# Mutating a nanobody against a DUF1905 domain-containing protein

Target, a DUF1905 domain-containing protein: MAEGFTFTARILRKEAFLPRYVVVKPEFVLGRTGSFAALVSLNGSAPFARTVHPWGKGSEAFFFNLTEPQCRKAGVDTGSVCEVRVEPLDR

Starting nanobody, numbered sequentially along the chain: QVQLQESGGGLVQAGGSLRLSCAASGRTGDIFIMGWFRQAPGKEREFVAAINWDTGETKYVDSVKGRFTISRDNSKNTVYLEMNSLKPEDTAVYYCGAIDYNSEGPRSPSAYSYWGQGTQVTVSS

A model of the two together, with the target as the first chain:
Amino acid sequence: MAEGFTFTARILRKEAFLPRYVVVKPEFVLGRTGSFAALVSLNGSAPFARTVHPWGKGSEAFFFNLTEPQCRKAGVDTGSVCEVRVEPLDR
Amino acid sequence: QVQLQESGGGLVQAGGSLRLSCAASGRTGDIFIMGWFRQAPGKEREFVAAINWDTGETKYVDSVKGRFTISRDNSKNTVYLEMNSLKPEDTAVYYCGAIDYNSEGPRSPSAYSYWGQGTQVTVSS
Repeated sequence: MAEGFTFTARILRKEAFLPRYVVVKPEFVLGRTGSFAALVSLNGSAPFARTVHPWGKGSEAFFFNLTEPQCRKAGVDTGSVCEVRVEPLDR
Repeated sequence: QVQLQESGGGLVQAGGSLRLSCAASGRTGDIFIMGWFRQAPGKEREFVAAINWDTGETKYVDSVKGRFTISRDNSKNTVYLEMNSLKPEDTAVYYCGAIDYNSEGPRSPSAYSYWGQGTQVTVSS
């Protein structure tokens, strides 16, 4: 069964050419070692599918990317702080 | 998993043109950046061009600016490299790559999770 979780996060972007993303803290992904599919909702907006990936490089955090339409529909942009709901689809 | 297949390579005279294609298949919904790299014999794979799949924004290596154009057709899950004013030094195997999550940027080969098998471009003088 999927274990959904909710947290507050800032929308990040390394540079203008790269996608926006959200970091998922390790406490929400305990026991996971690889990427997983999920439904994501930002600020209670309509959910959309994303793959949540391990950050790698020795970090236990995960992340997922956002597209411009996903950010626009949720009314967020780089630097926005928003409520993030993640519902894994792999259980 | 994502599979990438390049096509459109061949032999062309200096000053000529070629159009490379890279078709993506499989689980393509997470691809955010597609890029072209090239590798001449005895050299390392070098960045040529990249496109942000979502926004259409492009980047190029300086040596191809004004001569090469990267573009995409989302309805066909395909990216193109239009190569004009070709020079003998453009001779190489051209590889298509894809980035499906955040990394160190589109110019580094290590940023790419998937690669095609390559297509040969040979420019004769």

All structures and outcomes here are computed predictions, plausible but untested by experiment.

## Round 1: Asp30 to Thr, Asn102 to Gln, Ser103 to Arg

In the nanobody's CDR1, Asp30 forms a salt bridge with target Arg50 and a hydrogen bond to target Thr51. In CDR3, Asn102 grazes target Phe63, and Ser103 grazes target Lys14 and Leu18.

The mutant ranks lower than its parent, the starting design, and cannot be placed reliably on the target. Removing Asp30's charge may contribute, but no mutation is tested alone.

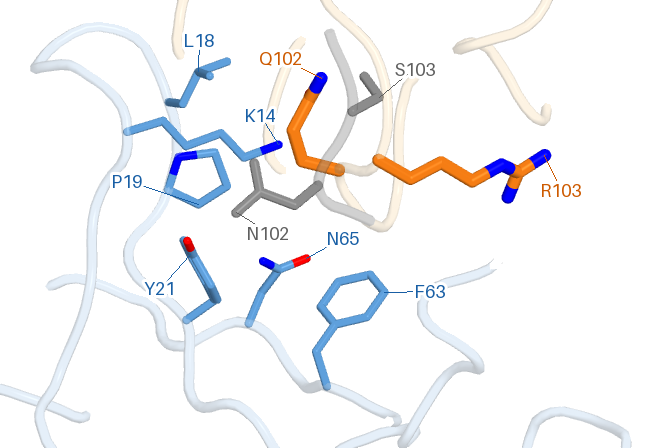
Asn102 to Gln and Ser103 to Arg near target Lys14, Leu18 and Phe63, with old side chains gray, new ones orange and target residues blue. The close-ups each come from a single predicted structure, whose polar contacts are dashed; the discussion ignores those that don't recur across predictions.

## Round 2: Phe32 to Ile, Ile51 to Thr, Tyr101 to Leu

Phe32 in CDR1 lies against target Pro19, Arg50, Asn65, Leu66 and Thr67. Ile51 in CDR2 brushes target Phe17, and Tyr101 in CDR3 rests on target His53 and Phe63.

The ranking is essentially unchanged, so the parent stays. Ile32 reaches only Pro19 and Asn65, while Thr51 and Leu101 preserve the old contacts. New hydrogen bonds from the nanobody's Asp100 and Asn102 may offset the lost packing.

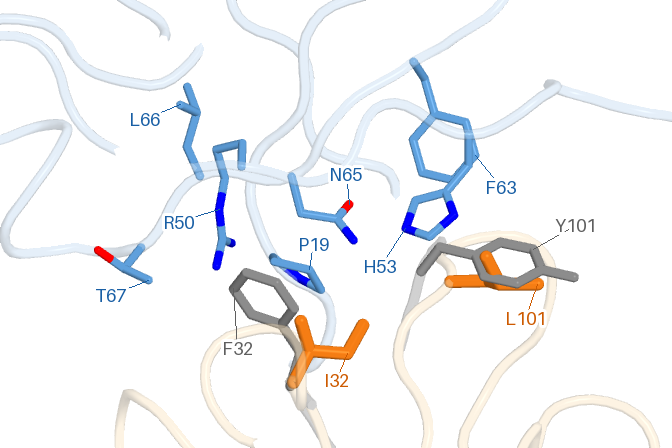
Phe32 to Ile and Tyr101 to Leu, with target Pro19, His53, Phe63 and Asn65.

## Round 3: Thr55 to Lys, Asn102 to Met, Gly105 to Leu

Thr55 in CDR2 leans on target Glu68. In CDR3, Asn102 and Gly105 lightly touch target Phe63 and Leu18, respectively.

This combination ranks far lower, with no dependable binding geometry. Lysine could in principle pair with Glu68, but any benefit is hidden among the accompanying changes.

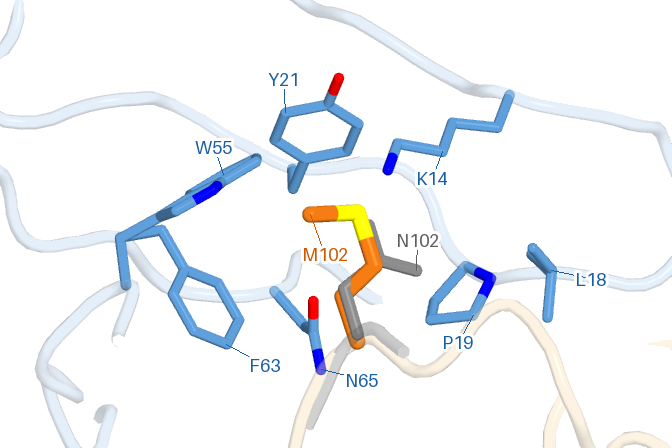
Asn102 to Met near target Lys14, Pro19 and Phe63.

## Round 4: Gly29 to Leu, Glu57 to Ile, Tyr101 to Gln

Gly29 in CDR1 hydrogen-bonds through its backbone to target Arg50. Glu57 in CDR2 lies against target Phe17, and Tyr101 against target His53 and Phe63.

Ranking far higher, this design becomes the parent. Leu29 keeps the backbone bond, Ile57 offers Phe17 a hydrophobic neighbor in place of a charge, and Gln101 retains only His53. The nanobody's Ala50 slips from Phe17, but its Asp100 engages His53 and its Asn102 bonds to the backbone of target Pro19. Better matched surfaces probably help, though no single mutation can take the credit.

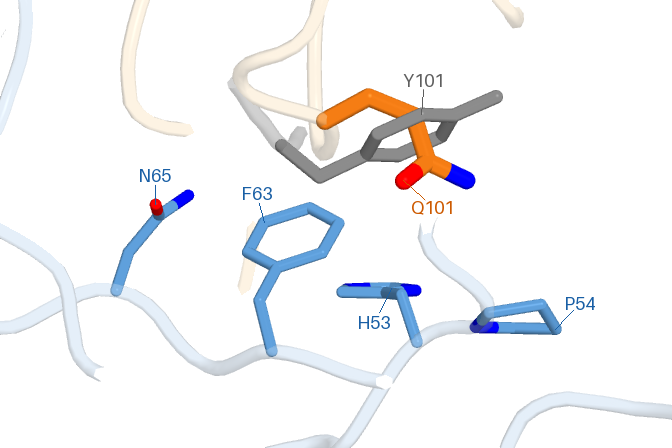
Tyr101 to Gln beside target His53 and Phe63.

## Round 5: Asn52 to Ser

Asn52 in CDR2 touches target Phe17 and hydrogen-bonds to its backbone.

The change ranks far lower. Serine keeps the touch but loses the bond, probably because it is too short. The nanobody's Asn102 also loses a hydrogen bond to target Asn65.

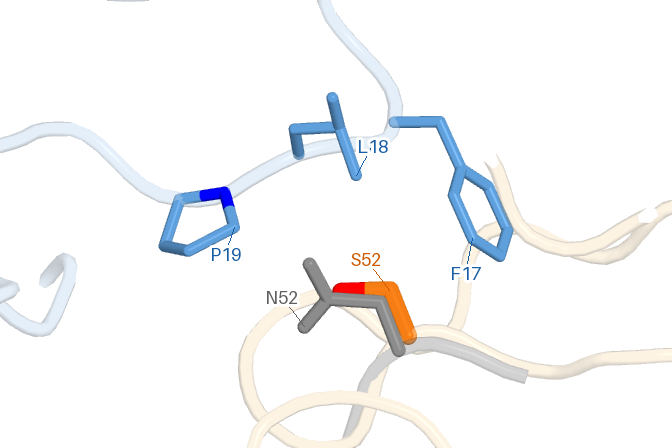
Asn52 to Ser beside target Phe17.

## Round 6: Ala50 to Gln

The nanobody's Ala50, in CDR2, only skims target Phe17.

Glutamine ranks far lower, although it makes fuller contact with Phe17 and the nanobody's Glu104 gains a salt bridge to target Lys14. Phe32 and Asp100 lose packing against the target, suggesting that the extra bulk displaces the loops.

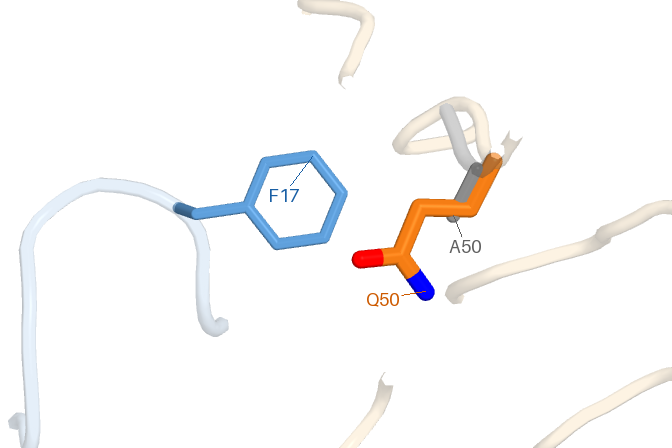
Ala50 to Gln beside target Phe17.

## Round 7: Ile33 to Gly

Ile33 in CDR1 presses against target Phe17.

The mutant ranks lower. Glycine makes no lasting contact, and neighboring Phe32 shifts away from target Arg50, Asn65 and Leu66. Isoleucine likely both covers the aromatic ring and steadies the loop.

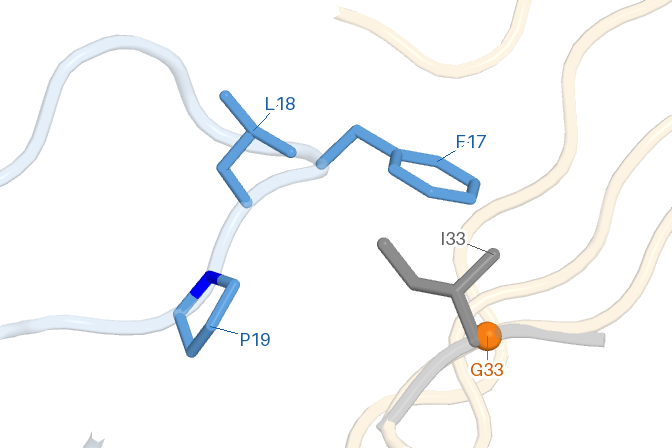
Ile33 to Gly near target Phe17 and Pro19.

## Round 8: Phe32 to Leu

Phe32 still spans target Pro19, Arg50 and Asn65 through Thr67.

With leucine, the design ranks far lower and its placement is uncertain. Hydrophobic character alone apparently does not suffice here, and there are no reliable contacts to explain why.

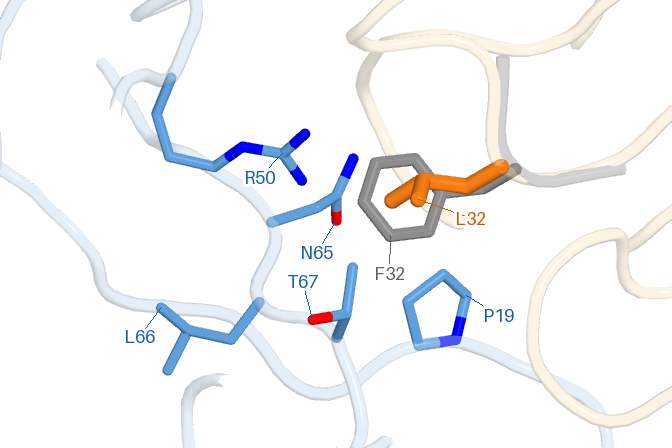
Phe32 to Leu among target Pro19, Arg50 and Asn65.

## Round 9: Asp30 to Trp, Ile57 to Tyr, Pro106 to Phe

Asp30 pairs with target Arg50 and Thr51, while Ile57 and CDR3's Pro106 both contact target Phe17.

The result ranks far lower, and no trustworthy complex emerges. Large rings may crowd Phe17 or disrupt the polar pairing, but these effects cannot be separated.

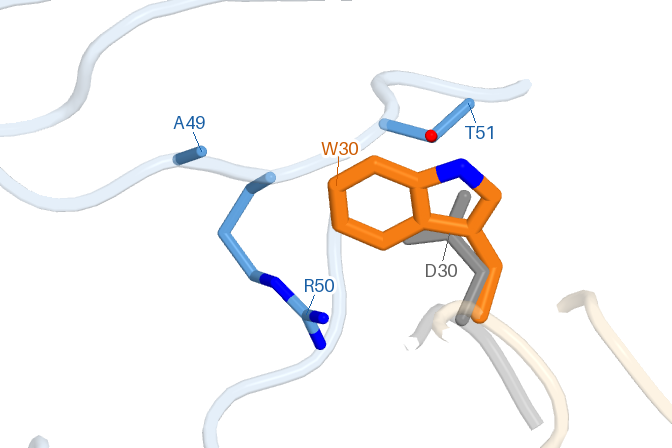
Asp30 to Trp near target Arg50 and Thr51.

## Round 10: Asp54 to Ser

Asp54 in CDR2 rests on target Thr67 and hydrogen-bonds to the backbone of target Glu68, close to that residue's negative charge.

Serine ranks far lower and only grazes Glu68. The lost bond and packing seem to outweigh any relief from repulsion.

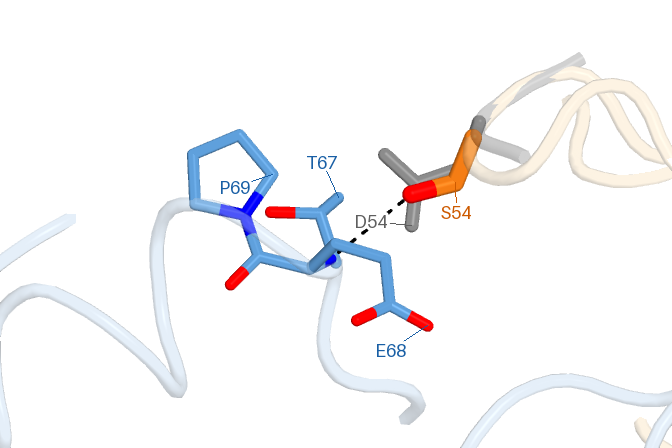
Asp54 to Ser beside target Thr67 and Glu68.

## Round 11: Thr58 to Leu

Thr58 in CDR2 makes glancing contact with target Phe17.

The two designs rank about level, and the parent is kept. Leucine is just as peripheral, so its hydrophobic surface probably goes unused.

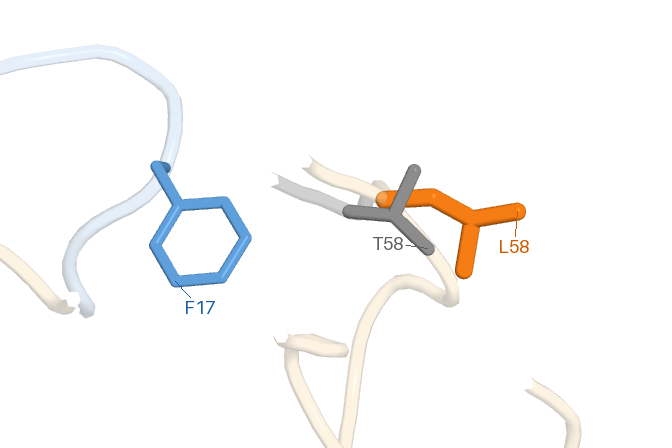
Thr58 to Leu near target Phe17.

## Round 12: Phe32 to Gly

This mutation removes the ring lying against target Pro19, Arg50 and Asn65 through Thr67.

It ranks far lower. Gly32 holds no stable contact, and the nanobody's Asn102 loses its packing against Pro19. Glycine's flexibility may also loosen CDR1.

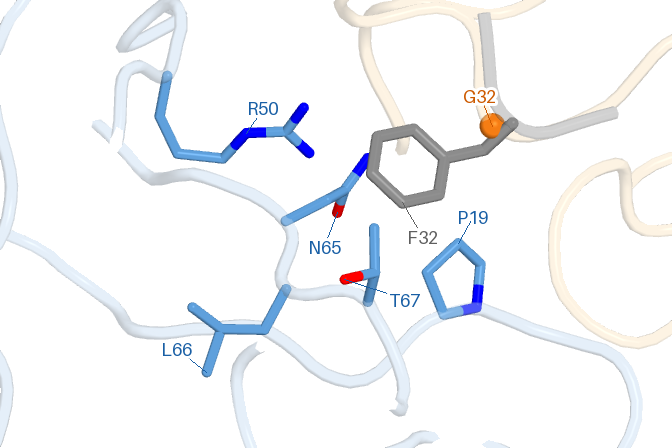
Phe32 to Gly near target Pro19, Asn65 and Thr67.

## Round 13: Arg27 to Thr, Lys59 to Tyr, Asn102 to Tyr

Arg27 in CDR1 brushes target Ala37 and Thr51. Lys59 in CDR2 touches target Phe17 and forms a salt bridge with target Glu15. Asn102 contacts target Pro19 and Phe63 and hydrogen-bonds with target Lys14, Pro19 and Asn65.

Together these rank far lower. Thr27 loses contact, Tyr59 keeps only Phe17, and Tyr102 lies against target Trp55 and Phe63 without the hydrogen bonds. The polar losses likely outweigh a new salt bridge from the nanobody's Glu104 to target Lys57.

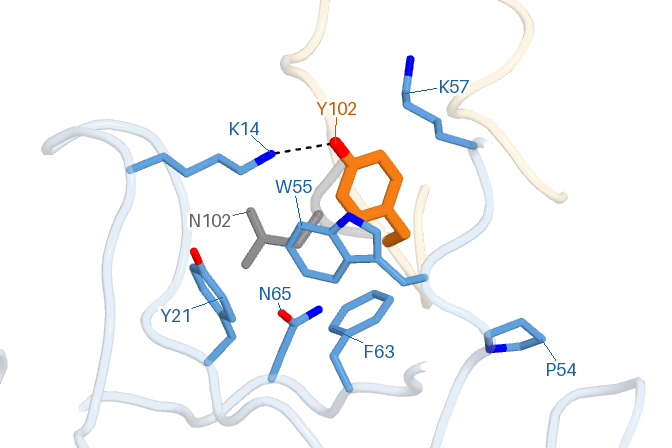
Asn102 to Tyr among target Lys14, Trp55, Phe63 and Asn65.

## Round 14: Ile33 to Val

This mutation shortens a CDR1 side chain that meets target Phe17 by one carbon.

Valine ranks far lower, yet it still contacts Phe17. The fit may need isoleucine's full length, but the contacts do not explain why valine costs more than glycine.

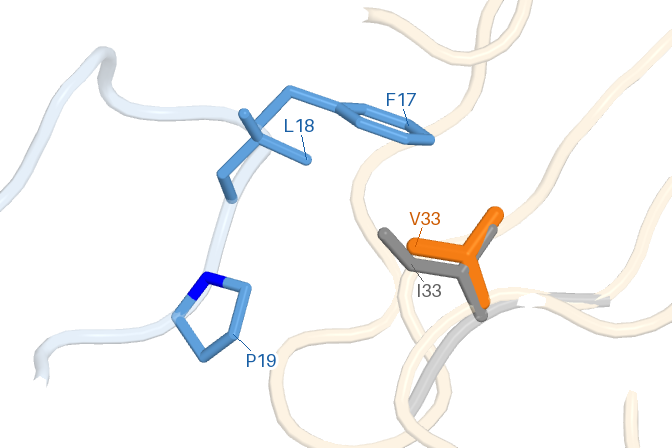
Ile33 to Val beside target Phe17.

## Round 15: Ile99 to Thr

Ile99 in CDR3 has no persistent contact with the target.

Threonine ranks higher and is carried forward. It does not engage the target either, but the nanobody's Leu29 now nestles against target Arg50, Ala50 returns to target Phe17, and Asp100 gains a hydrogen bond to target His53. Although Asn102 loses packing against target Pro19, the loops may be better seated overall.

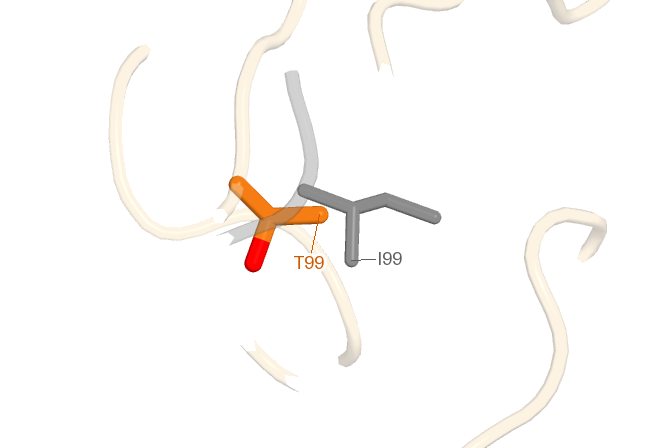
Ile99 to Thr, with no target residue near enough to show.

## Round 16: Ser110 to Leu

Ser110 in CDR3 does not reliably reach the target.

The ranking hardly moves, and the parent stands. Leucine finds no partner either, which probably explains the tolerance.

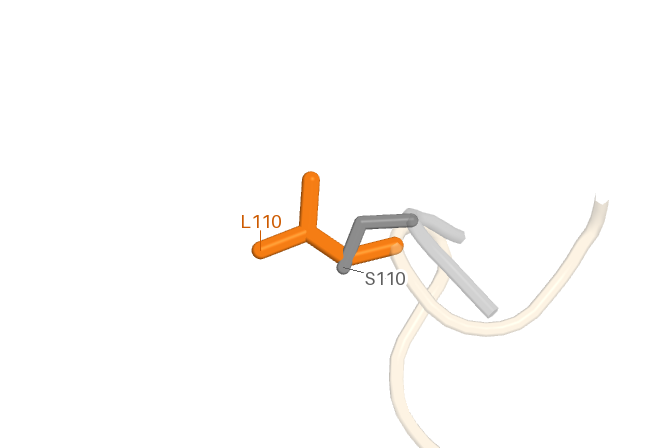
Ser110 to Leu, with no target residue in range.

## Round 17: Ser113 to Thr

Ser113, late in CDR3, also lacks a regular target partner.

This mutant ranks alongside the parent and is not adopted. The added methyl group makes no lasting contact.

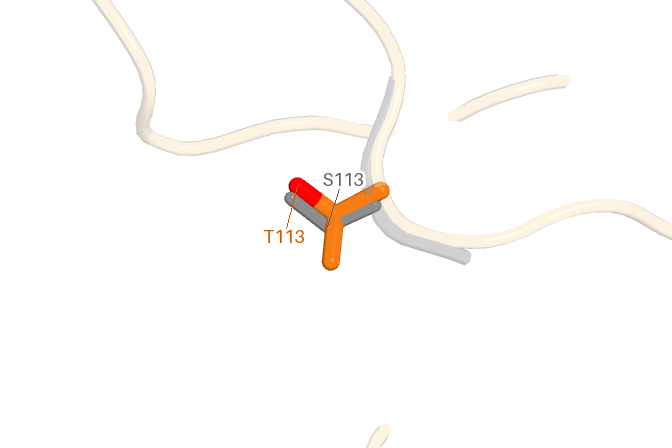
Ser113 to Thr, with no target residue close by.

## Round 18: Asn52 to Ser

This mutation returns in the parent carrying Thr99, where Asn52 still bonds to the backbone of target Phe17.

It ranks lower. Serine again loses the bond, and CDR1 rearranges: Asp30 gains a salt bridge to target Arg50 while Leu29 lets go of it. Both serine results suggest that the amide anchors the interface.

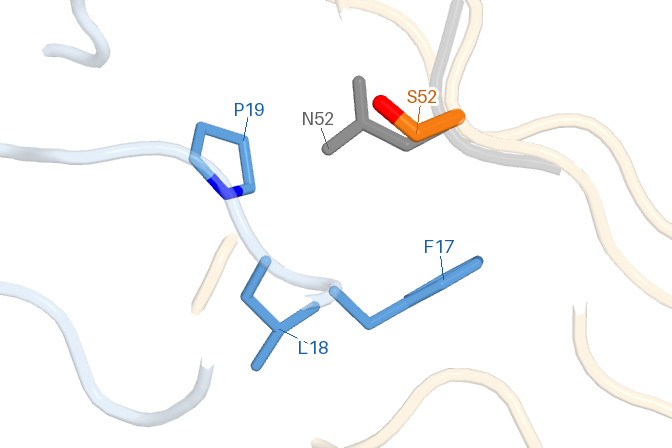
Asn52 to Ser near target Phe17 and Leu18.

## Round 19: Phe32 to Ala

In the current parent, Phe32 continues to cover target Pro19, Arg50 and Asn65 through Thr67.

Alanine ranks higher and is kept, although it merely brushes Pro19 and Asn65. The contacts do not explain the gain. Alanine may relieve crowding without glycine's flexibility, but leucine and glycine were tried before Thr99 was introduced, so the background may matter too.

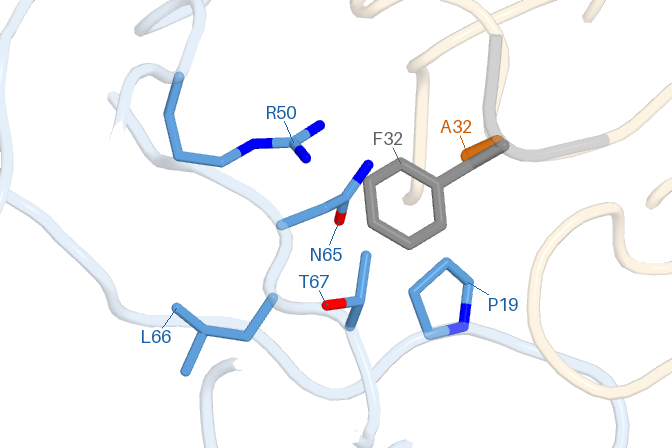
Phe32 to Ala near target Pro19 and Asn65.

## The resulting design

The best design combines Gly29 to Leu, Phe32 to Ala, Glu57 to Ile, Ile99 to Thr and Tyr101 to Gln. It ranks far higher than the start, with a confidently predicted interface.

Final sequence: QVQLQESGGGLVQAGGSLRLSCAASGRTLDIAIMGWFRQAPGKEREFVAAINWDTGITKYVDSVKGRFTISRDNSKNTVYLEMNSLKPEDTAVYYCGATDQNSEGPRSPSAYSYWGQGTQVTVSS

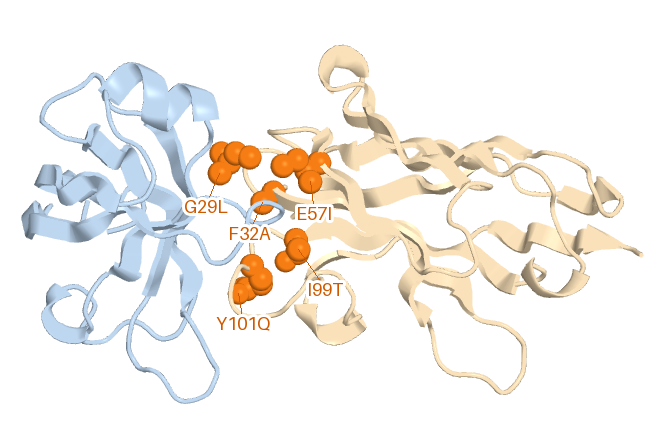
The final complex, with the target pale blue, the nanobody pale orange and mutated side chains as orange spheres.

## What the target asks of a binder

The predictions favor a snug, largely hydrophobic cradle for target Phe17, built from the nanobody's Ile33, Ala50, Ile57, Lys59 and Pro106. Position 33 prefers isoleucine to smaller residues, and position 50 prefers alanine to glutamine.

Around this cradle they favor precise polar contacts. The nanobody's Asn52 and Asp54 bond to the backbones of target Phe17 and Glu68, and its Lys59 pairs with target Glu15. In CDR1, Leu29 holds target Arg50, while Arg27 and Asp30 bond to target Thr51. In CDR3, Asp100 engages target Arg50, His53 and Asn65, Asn102 links target Lys14, Pro19 and Asn65, and Ser103 meets target Trp55.

Alanine at nanobody position 32 and threonine at 99 are favored despite making little or no contact. The predictions argue against serine at 52 or 54, leucine or glycine at 32, and, less certainly because other mutations came with them, replacements for Asp30 or Asn102.